# Shaping a minibinder against a PhiE125 gp8 family phage protein

The target was a PhiE125 gp8 family phage protein from Sphingobium, or possibly one domain of it.

Target sequence: MVLVLVREEAGVLGASLDELKEYLRIGGSGEDGLLERLLRSATALCEQFVGQWLILGEARATVLADGGWQRLSARPVAAILGVEAVAPDGEAVALAADAYAIDIDAAGDRWVRGQPLDGRRVLKVRYQAGMAEDADGLPEPIRQGIVRLAAEHFSARESEVATPPAVVGALWRPWRRMRLT

Starting minibinder, 67 residues: HDPESVPVFVIPRNADPGELRELLREAERQIREFLRSNPGRDKPLNEELFDVVIRDIAEIIEERQRQ

The two are predicted to dock like this:
């Protein structure tokens, strides 16, 4: 069972400020703060829509060490950075790779399993997730949708919405990851 | 089978110290509500998970504030 995922957000933009300014045909820098904020919001909405992190980042998961499989919720998983078994007092012991198990299911999700170790019934899993190292590595439709959404919000003075417009959703849909249950 | 998504906490890049403290309080509240809404779990083990997560979030916030 996975109870909590903690993500440290590190200034993620799924498209460059220059791309947005070129789209809007803005030459000066007077609006840069607003435009960057809109890009950040559009990037977050894209991640929510596709169910994946766009840019590589570190994720920390706290899961049970009960012998059962625990799914890592940040996607796509690029690497497992380390696994620790944690005691009730917070003391942690790094686990060697043969002390826990990793699996990838048919949907591409990553799973972790560990047994209790000396009263340590909690695993802390550090891993890396994301589609690309930077915005330039993202598929063009992803960047185009982010730029378009940010530009729409800039022009219309609309507040951020929970669901992207249909045309933006169509650009992003090929990368959408949904669980089949 | 339990299909619910686990709570996800994002540490905002531009949050001031007051906003970070509110994030920690909100994380505590959400985790306690999640644990309360999932009856049948071992309560001492759930509190152990809670403490680990809260400690981790607090450490991230402290690191952020030193910069």
């Amino acid at each position: 069972m996975v109870l909590v995922l903690v993500r440290e957000e590190a200034g993620v933009l799924g498209a460059s400020l220059d791309e947005l300014k070129e789209y809007l045909r803005i030459g000066g820098s007077g609006e840069d703060g607003l435009l960057e904020r809109l890009l950040r919001s559009a990037t977050a909405l894209c991640e929510q829509f596709v169910g994946q992190w766009l840019i590589l980042g570190e994720a920390r998961a706290t899961v049970l060490a009960d012998g059962g499989w625990q799914r890592l919720s940040a996607r796509p998983v690029a690497a497992i950075l380390g696994v620790e078994a944690v005691a009730p007092d917070g003391e942690a012991v790094a686990l060697a790779a043969d002390a826990y198990a990793i699996d990838i299911d048919a949907a591409g999700d990553r799973w972790v399993r560990g047994q209790p170790l000396d009263g340590r019934r909690v695993l802390k899993v550090r891993y890396q997730a994301g589609m690309a190292e930077d915005a330039d590595g993202l598929p063009e439709p992803i960047r185009q949708g982010i730029v378009r959404l940010a530009a729409e919000h800039f022009s219309a003075r609309e507040s951020e919405v929970a669901t992207p417009p249909a045309v933006v959703g169509a650009l992003w849909r090929p990368w959408r990851r949904m669980r089949l249950t | 089978h339990d299909p619910e998504s686990v709570p996800v906490f994002v540490i905002p890049r531009n949050a001031d110290p007051g906003e970070l403290r509110e994030l920690l309080r909100e994380a505590e509240r959400q985790i306690r509500e999640f644990l309360r809404s999932n009856p049948g779990r071992d309560k001492p083990l759930n509190e152990e998970l809670f403490d680990v997560v809260i400690r981790d979030i607090a450490e991230i916030i402290e690191e952020r504030q030193r910069q």

The binder's strand paired with the target's first strand through backbone hydrogen bonds to target Leu5 and Arg7. Its second helix lay across target Leu3, Val4, Thr62, Leu64, Val86 and Val122, with salt bridges to target Glu8, Arg121 and Lys124.

All structures and effects described here came from computation, and none was measured. Each mutant carried binder substitutions and was compared with the incumbent, the best design up to that point.

## 1. Pro3Phe/Val10Arg

Loop residue Pro3 had no stable partner, and strand residue Val10 grazed target Arg7. The modelled interface was about as good as before, so the starting design stayed. Phe3 found no partner either. Arg10 packed against target Arg7 and Ala10, but repulsion between the arginines may have offset this.

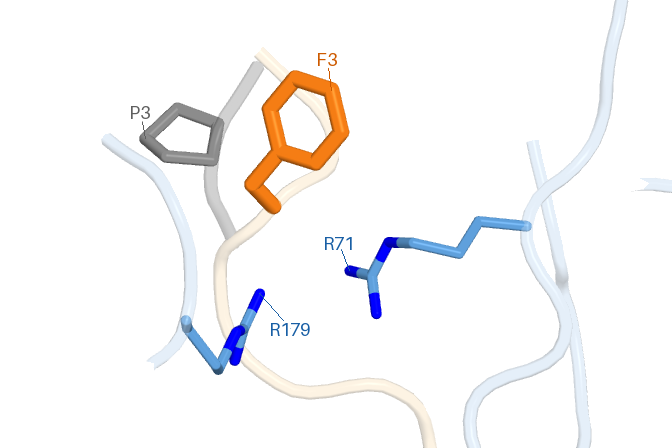
Pro3Phe beside target Arg71 and Arg179, with the old side chain gray, the new one orange and target residues blue. Throughout, dashed lines are the polar contacts of just the one model drawn; the text follows the consensus of the predictions, so the two can differ.

## 2. Asp56Ile

Asp56, in the second helix, lay against target Lys124 and formed a salt bridge with it. The substitution brought a predicted gain, and this mutant became the incumbent. Ile56 packed against target Val6, Arg60 and Lys124, while binder Ile11 and Arg13 gained hydrogen bonds to target Glu9, and Asp42 bridged to target Arg121. Arginine and lysine have long nonpolar stems, and covering these together with the valine was probably worth more than the lost charge pair.

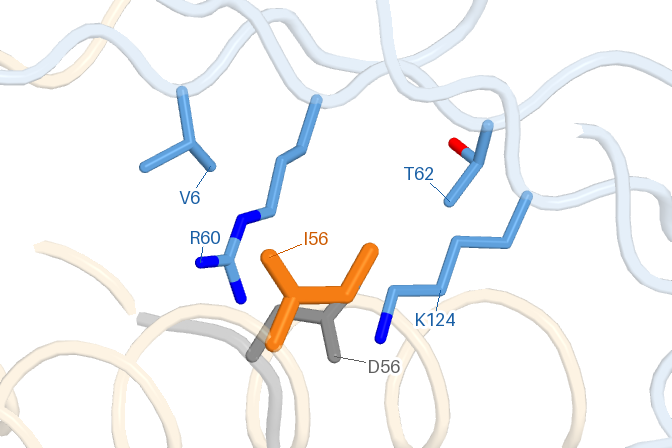
Asp56Ile with target Val6, Arg60, Thr62 and Lys124.

## 3. Asp2Lys/Val52Met/Glu63Asp

Loop residue Asp2 had no lasting contact. In the second helix, Val52 rested on target Val86 and Val122, and Glu63 bridged to target Arg60 near the like-charged target Glu8. The modelled interface deteriorated, leaving no reliable placement for the binder. Methionine may have crowded the valines, or the shorter aspartate may have fallen short of the arginine.

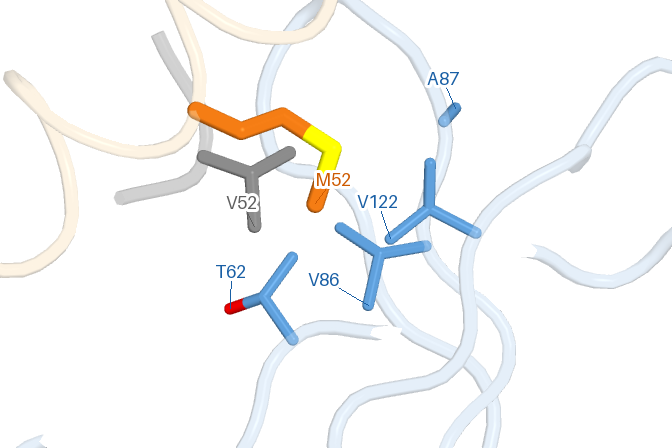
Val52Met with target Thr62, Val86, Ala87 and Val122.

## 4. Ile11Leu/Ile60Asn

Strand residue Ile11 touched target Val6 and made backbone hydrogen bonds to target Arg7 and Glu9. Helical Ile60 covered target Val6, Glu8 and Arg60. A large predicted loss followed, and the binding mode became uncertain. Leucine favors strands less than isoleucine does, and asparagine is polar, so either could have disturbed the packing around target Val6.

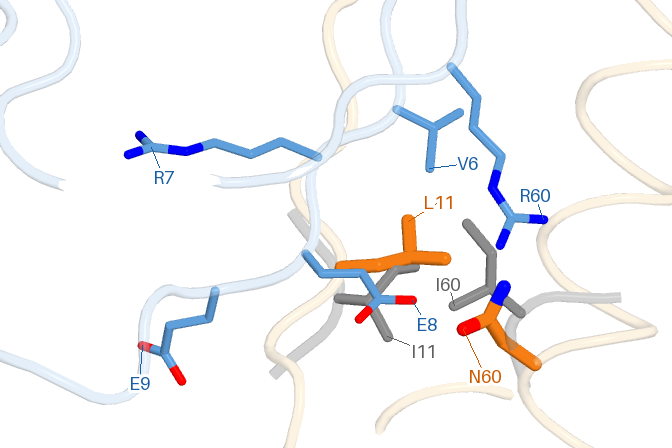
Ile11Leu/Ile60Asn, superimposed on the incumbent's pose, with target Val6, Arg7, Glu8, Glu9 and Arg60.

## 5. His1Ile

His1, at the binder's tip, held no consistent contact. Replacing it made no appreciable predicted difference, and the incumbent stood. Ile1 reached target Met1, binder Glu4 bridged to target Arg75, and binder Arg55 met target Gly90. Such peripheral contacts apparently added little.

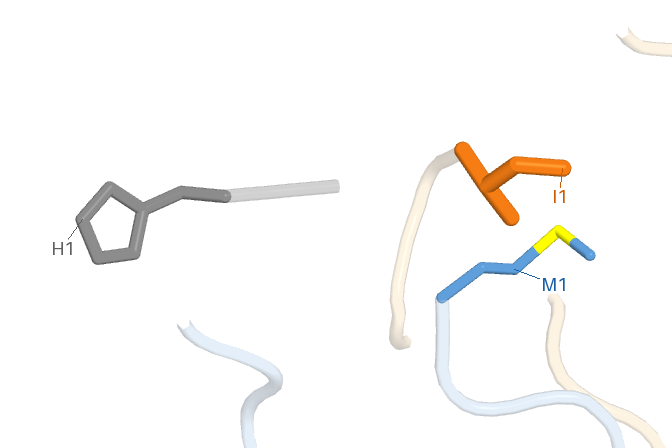
His1Ile beside target Met1, with the old binder superimposed on the new pose.

## 6. Glu4Ile/Leu49Ile

Loop residue Glu4 brushed target Arg179, while Leu49 in the second helix packed against target Leu3 and Val122. The prediction was essentially unchanged, and neither substitution was kept. Ile4 had no regular partner, Ile49 shifted to target Val2, and binder Glu48 lost its packing on target Val122. One hydrophobic arrangement seemed to replace another of similar value.

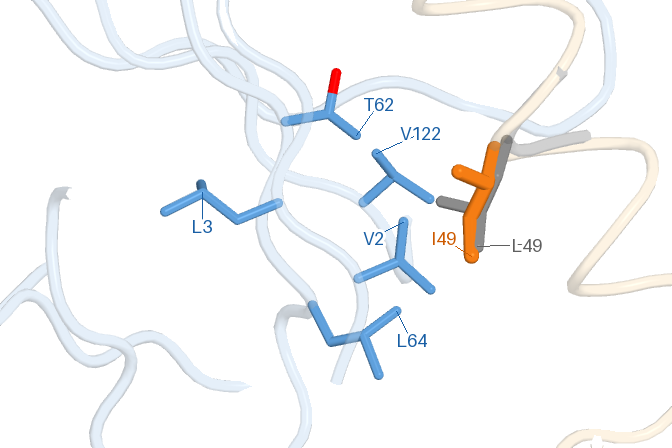
Leu49Ile with target Val2, Leu3, Thr62, Leu64 and Val122.

## 7. Ile11Asn/Phe34Gln

Ile11 packed on target Val6 within the paired strand, and Phe34 in the first helix lightly touched target Leu3. This pair was expected to hurt severely, and no dependable complex emerged. Both substitutions made hydrophobic side chains polar, possibly weakening the binder's core as well as its interface. Both mutants that altered Ile11 fared badly, though neither tested it alone.

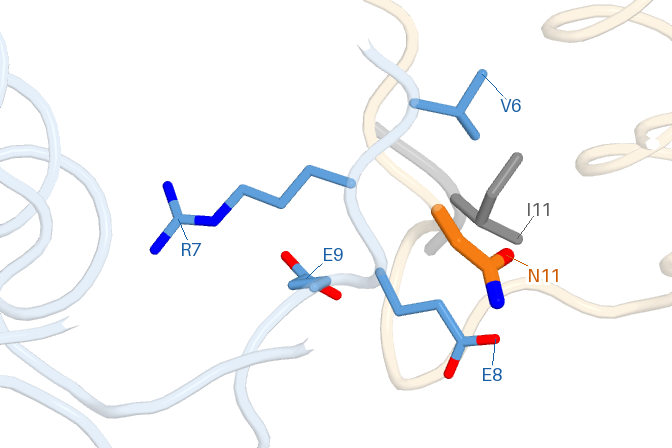
Ile11Asn, superimposed on the incumbent's pose, with target Val6, Arg7, Glu8 and Glu9.

## 8. Glu4Lys/Glu48Val

Glu4 only skimmed target Arg179, whereas Glu48 in the second helix packed against target Pro88 and Val122 and bridged to target Arg121. The result was a predicted loss, with the binder's position unresolved. Valine could not keep the salt bridge, a plausible cause, although lysine near target Arg179 might also have contributed.

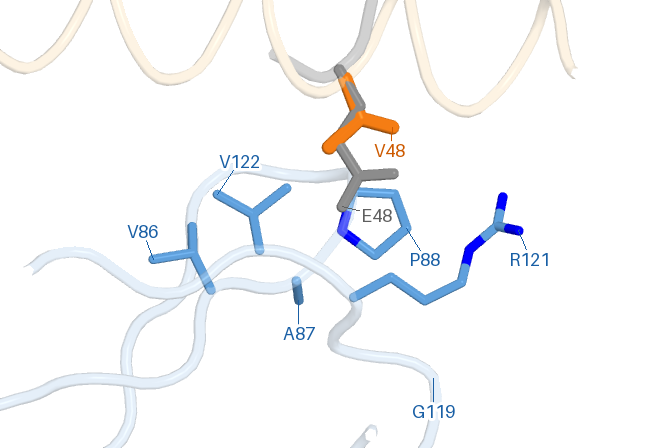
Glu48Val with target Val86, Pro88, Arg121 and Val122.

## 9. Glu4His

Glu4, with its marginal contact to target Arg179, was here replaced alone. The modelled interface neither improved nor deteriorated appreciably, so the incumbent remained. His4 engaged nothing steadily, and binder Arg13 stopped packing on target Glu9. The acid at position 4 thus appeared dispensable.

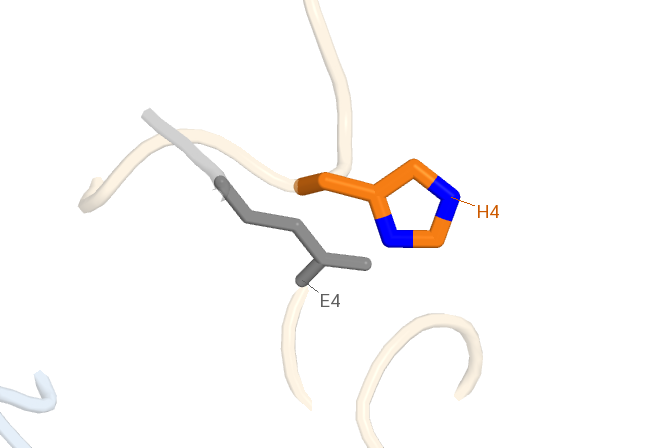
Glu4His, with no target residue near enough to be drawn.

## 10. Asp2Ser/Glu48Ile/Arg55Glu

Asp2 lacked a partner, Glu48 contacted target Pro88, Arg121 and Val122, and helical Arg55 grazed target Asp89 and Gly90. Together the substitutions were expected to hurt, and the binder could not be placed with confidence. The bridge to target Arg121 was again removed, but Glu55 might also have repelled target Asp89.

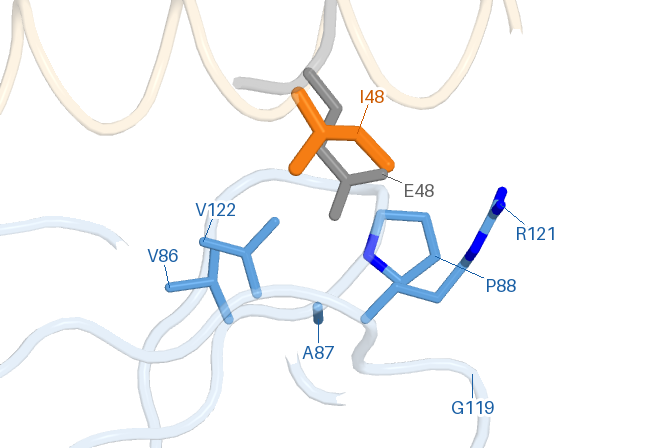
Glu48Ile with target Val86, Pro88, Arg121 and Val122.

## 11. Pro3Ser/Pro12Ala

Pro3 made no persistent contact, and Pro12, just after the strand, was barely in reach of target Glu9. The modelled interface deteriorated and the pose became doubtful. The contacts did not explain this, though removing prolines may have loosened the loops.

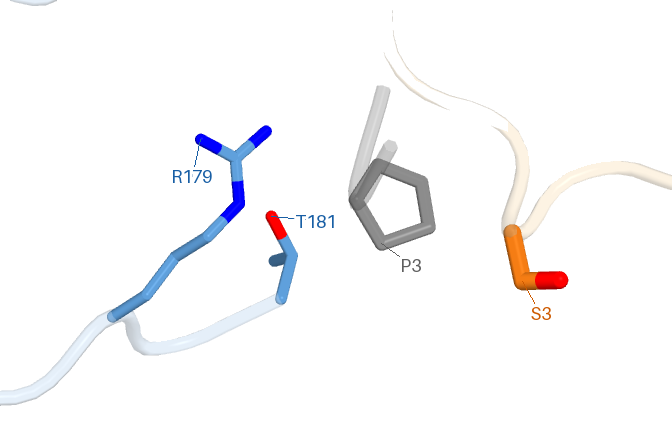
Pro3Ser, superimposed on the incumbent's pose, with target Arg179 and Thr181.

## 12. Leu45Pro

Leu45, in the second helix, lay against target Leu64 and Arg121. Its replacement gave a predicted loss and no trustworthy binding mode. Proline lacks both leucine's reach and a backbone amide hydrogen, so it probably reduced packing and may have distorted the helix.

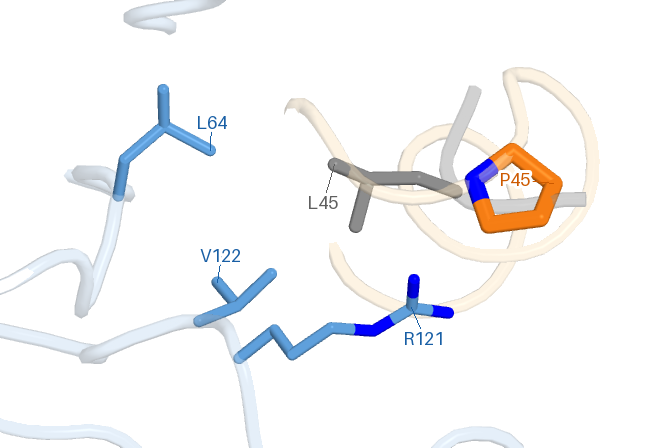
Leu45Pro with target Leu64, Arg121 and Val122.

## 13. Leu49Ile/Arg64Ile

Leu49 touched target Leu3 and Val122. Arg64, farther along the same helix, no longer held its original salt bridge to target Glu8. The modelled interface improved, and both substitutions entered the incumbent. Ile49 packed against target Leu3 and Leu64, and Ile64 against target Glu8. Binder Val52, Val53 and Arg55 gained contacts, while binder Val6, Asp42 and Leu45 lost some. The neutral result of mutant 6, which also carried Leu49Ile, pointed toward new packing by Ile64, but neither substitution was isolated.

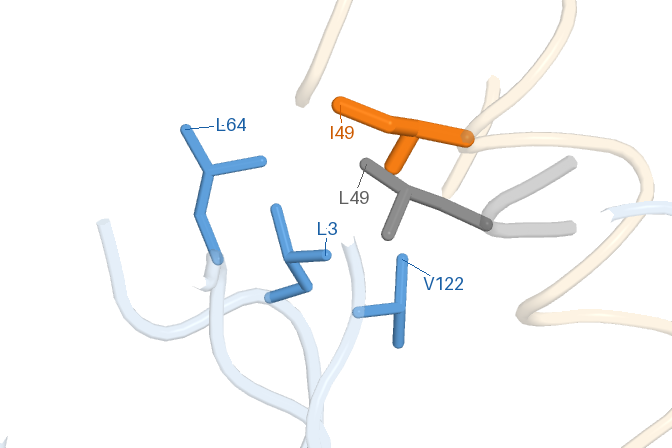
Leu49Ile with target Leu3, Leu64 and Val122.

## 14. Val52Tyr

Val52 sat against target Val86, Pro88 and Val122. The predicted loss was large, and no convincing complex remained. The aromatic ring was probably too bulky for this site, which would also fit the loss seen in the mutant containing Val52Met.

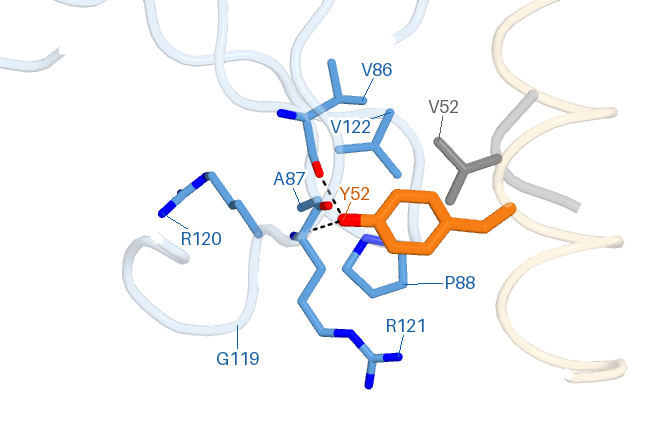
Val52Tyr with target Val86, Pro88, Arg121 and Val122.

## 15. Val6Pro/Arg41Leu/Val53Ala

Binder Val6, in the loop before the strand, touched target Val2. Loop residue Arg41 had no stable partner, and helical Val53 packed against target Leu3 and Val4. The modelled interface improved greatly, and all three substitutions were kept. Pro6 rested on target Leu3, Ala53 retained target Val4, and Leu41 stayed unengaged.

Binder Phe9 and Val10 gained packing on target Val6 and Arg7, respectively, and Asp42 recovered its bridge to target Arg121. Binder Glu4, Glu48 and Ile49 lost contacts. Proline may have stiffened the approach to the strand, and alanine may have let the helix settle closer, but their shares could not be separated.

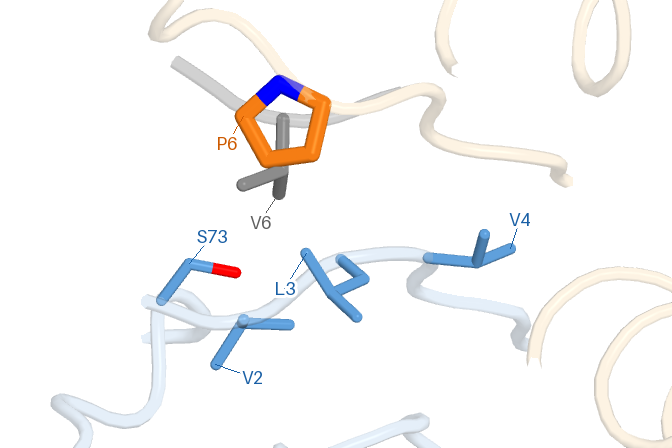
Val6Pro with target Val2, Leu3, Val4 and Ser73.

## What the predictions favor

The best design combined Val6Pro/Arg41Leu/Leu49Ile/Val53Ala/Asp56Ile/Arg64Ile. Its interface was confidently modelled and represented a large predicted gain over the start.

Final sequence: HDPESPPVFVIPRNADPGELRELLREAERQIREFLRSNPGLDKPLNEEIFDVAIRIIAEIIEEIQRQ

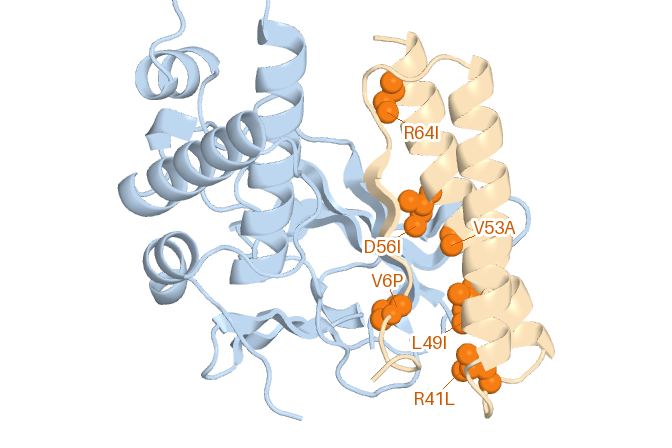
The final complex, with the target pale blue, the binder pale orange and side chains differing from the start as orange spheres.

The predictions favor a binder strand paired with target Leu5, Arg7 and Glu9, with hydrophobic Phe9, Ile11, Ile56 and Ile60 gathered around target Val6. They favor leucine at binder position 45, leucine or isoleucine at 49, and a compact valine at 52. Pro6, Ala53 and Ile64 belonged to the best design, although their benefits were seen only in combinations.

Acids suit the rim, where binder Asp42 and Glu48 met target Arg121, and Glu59 and Glu63 met target Arg60. At position 56, however, hydrophobic packing was preferred to a salt bridge. The predictions argue against bulk at 52 and proline at 45 and, less directly, against replacing Ile11, Pro12, Glu48 or Ile60. Changes at the binder's first four positions offered no evident gain.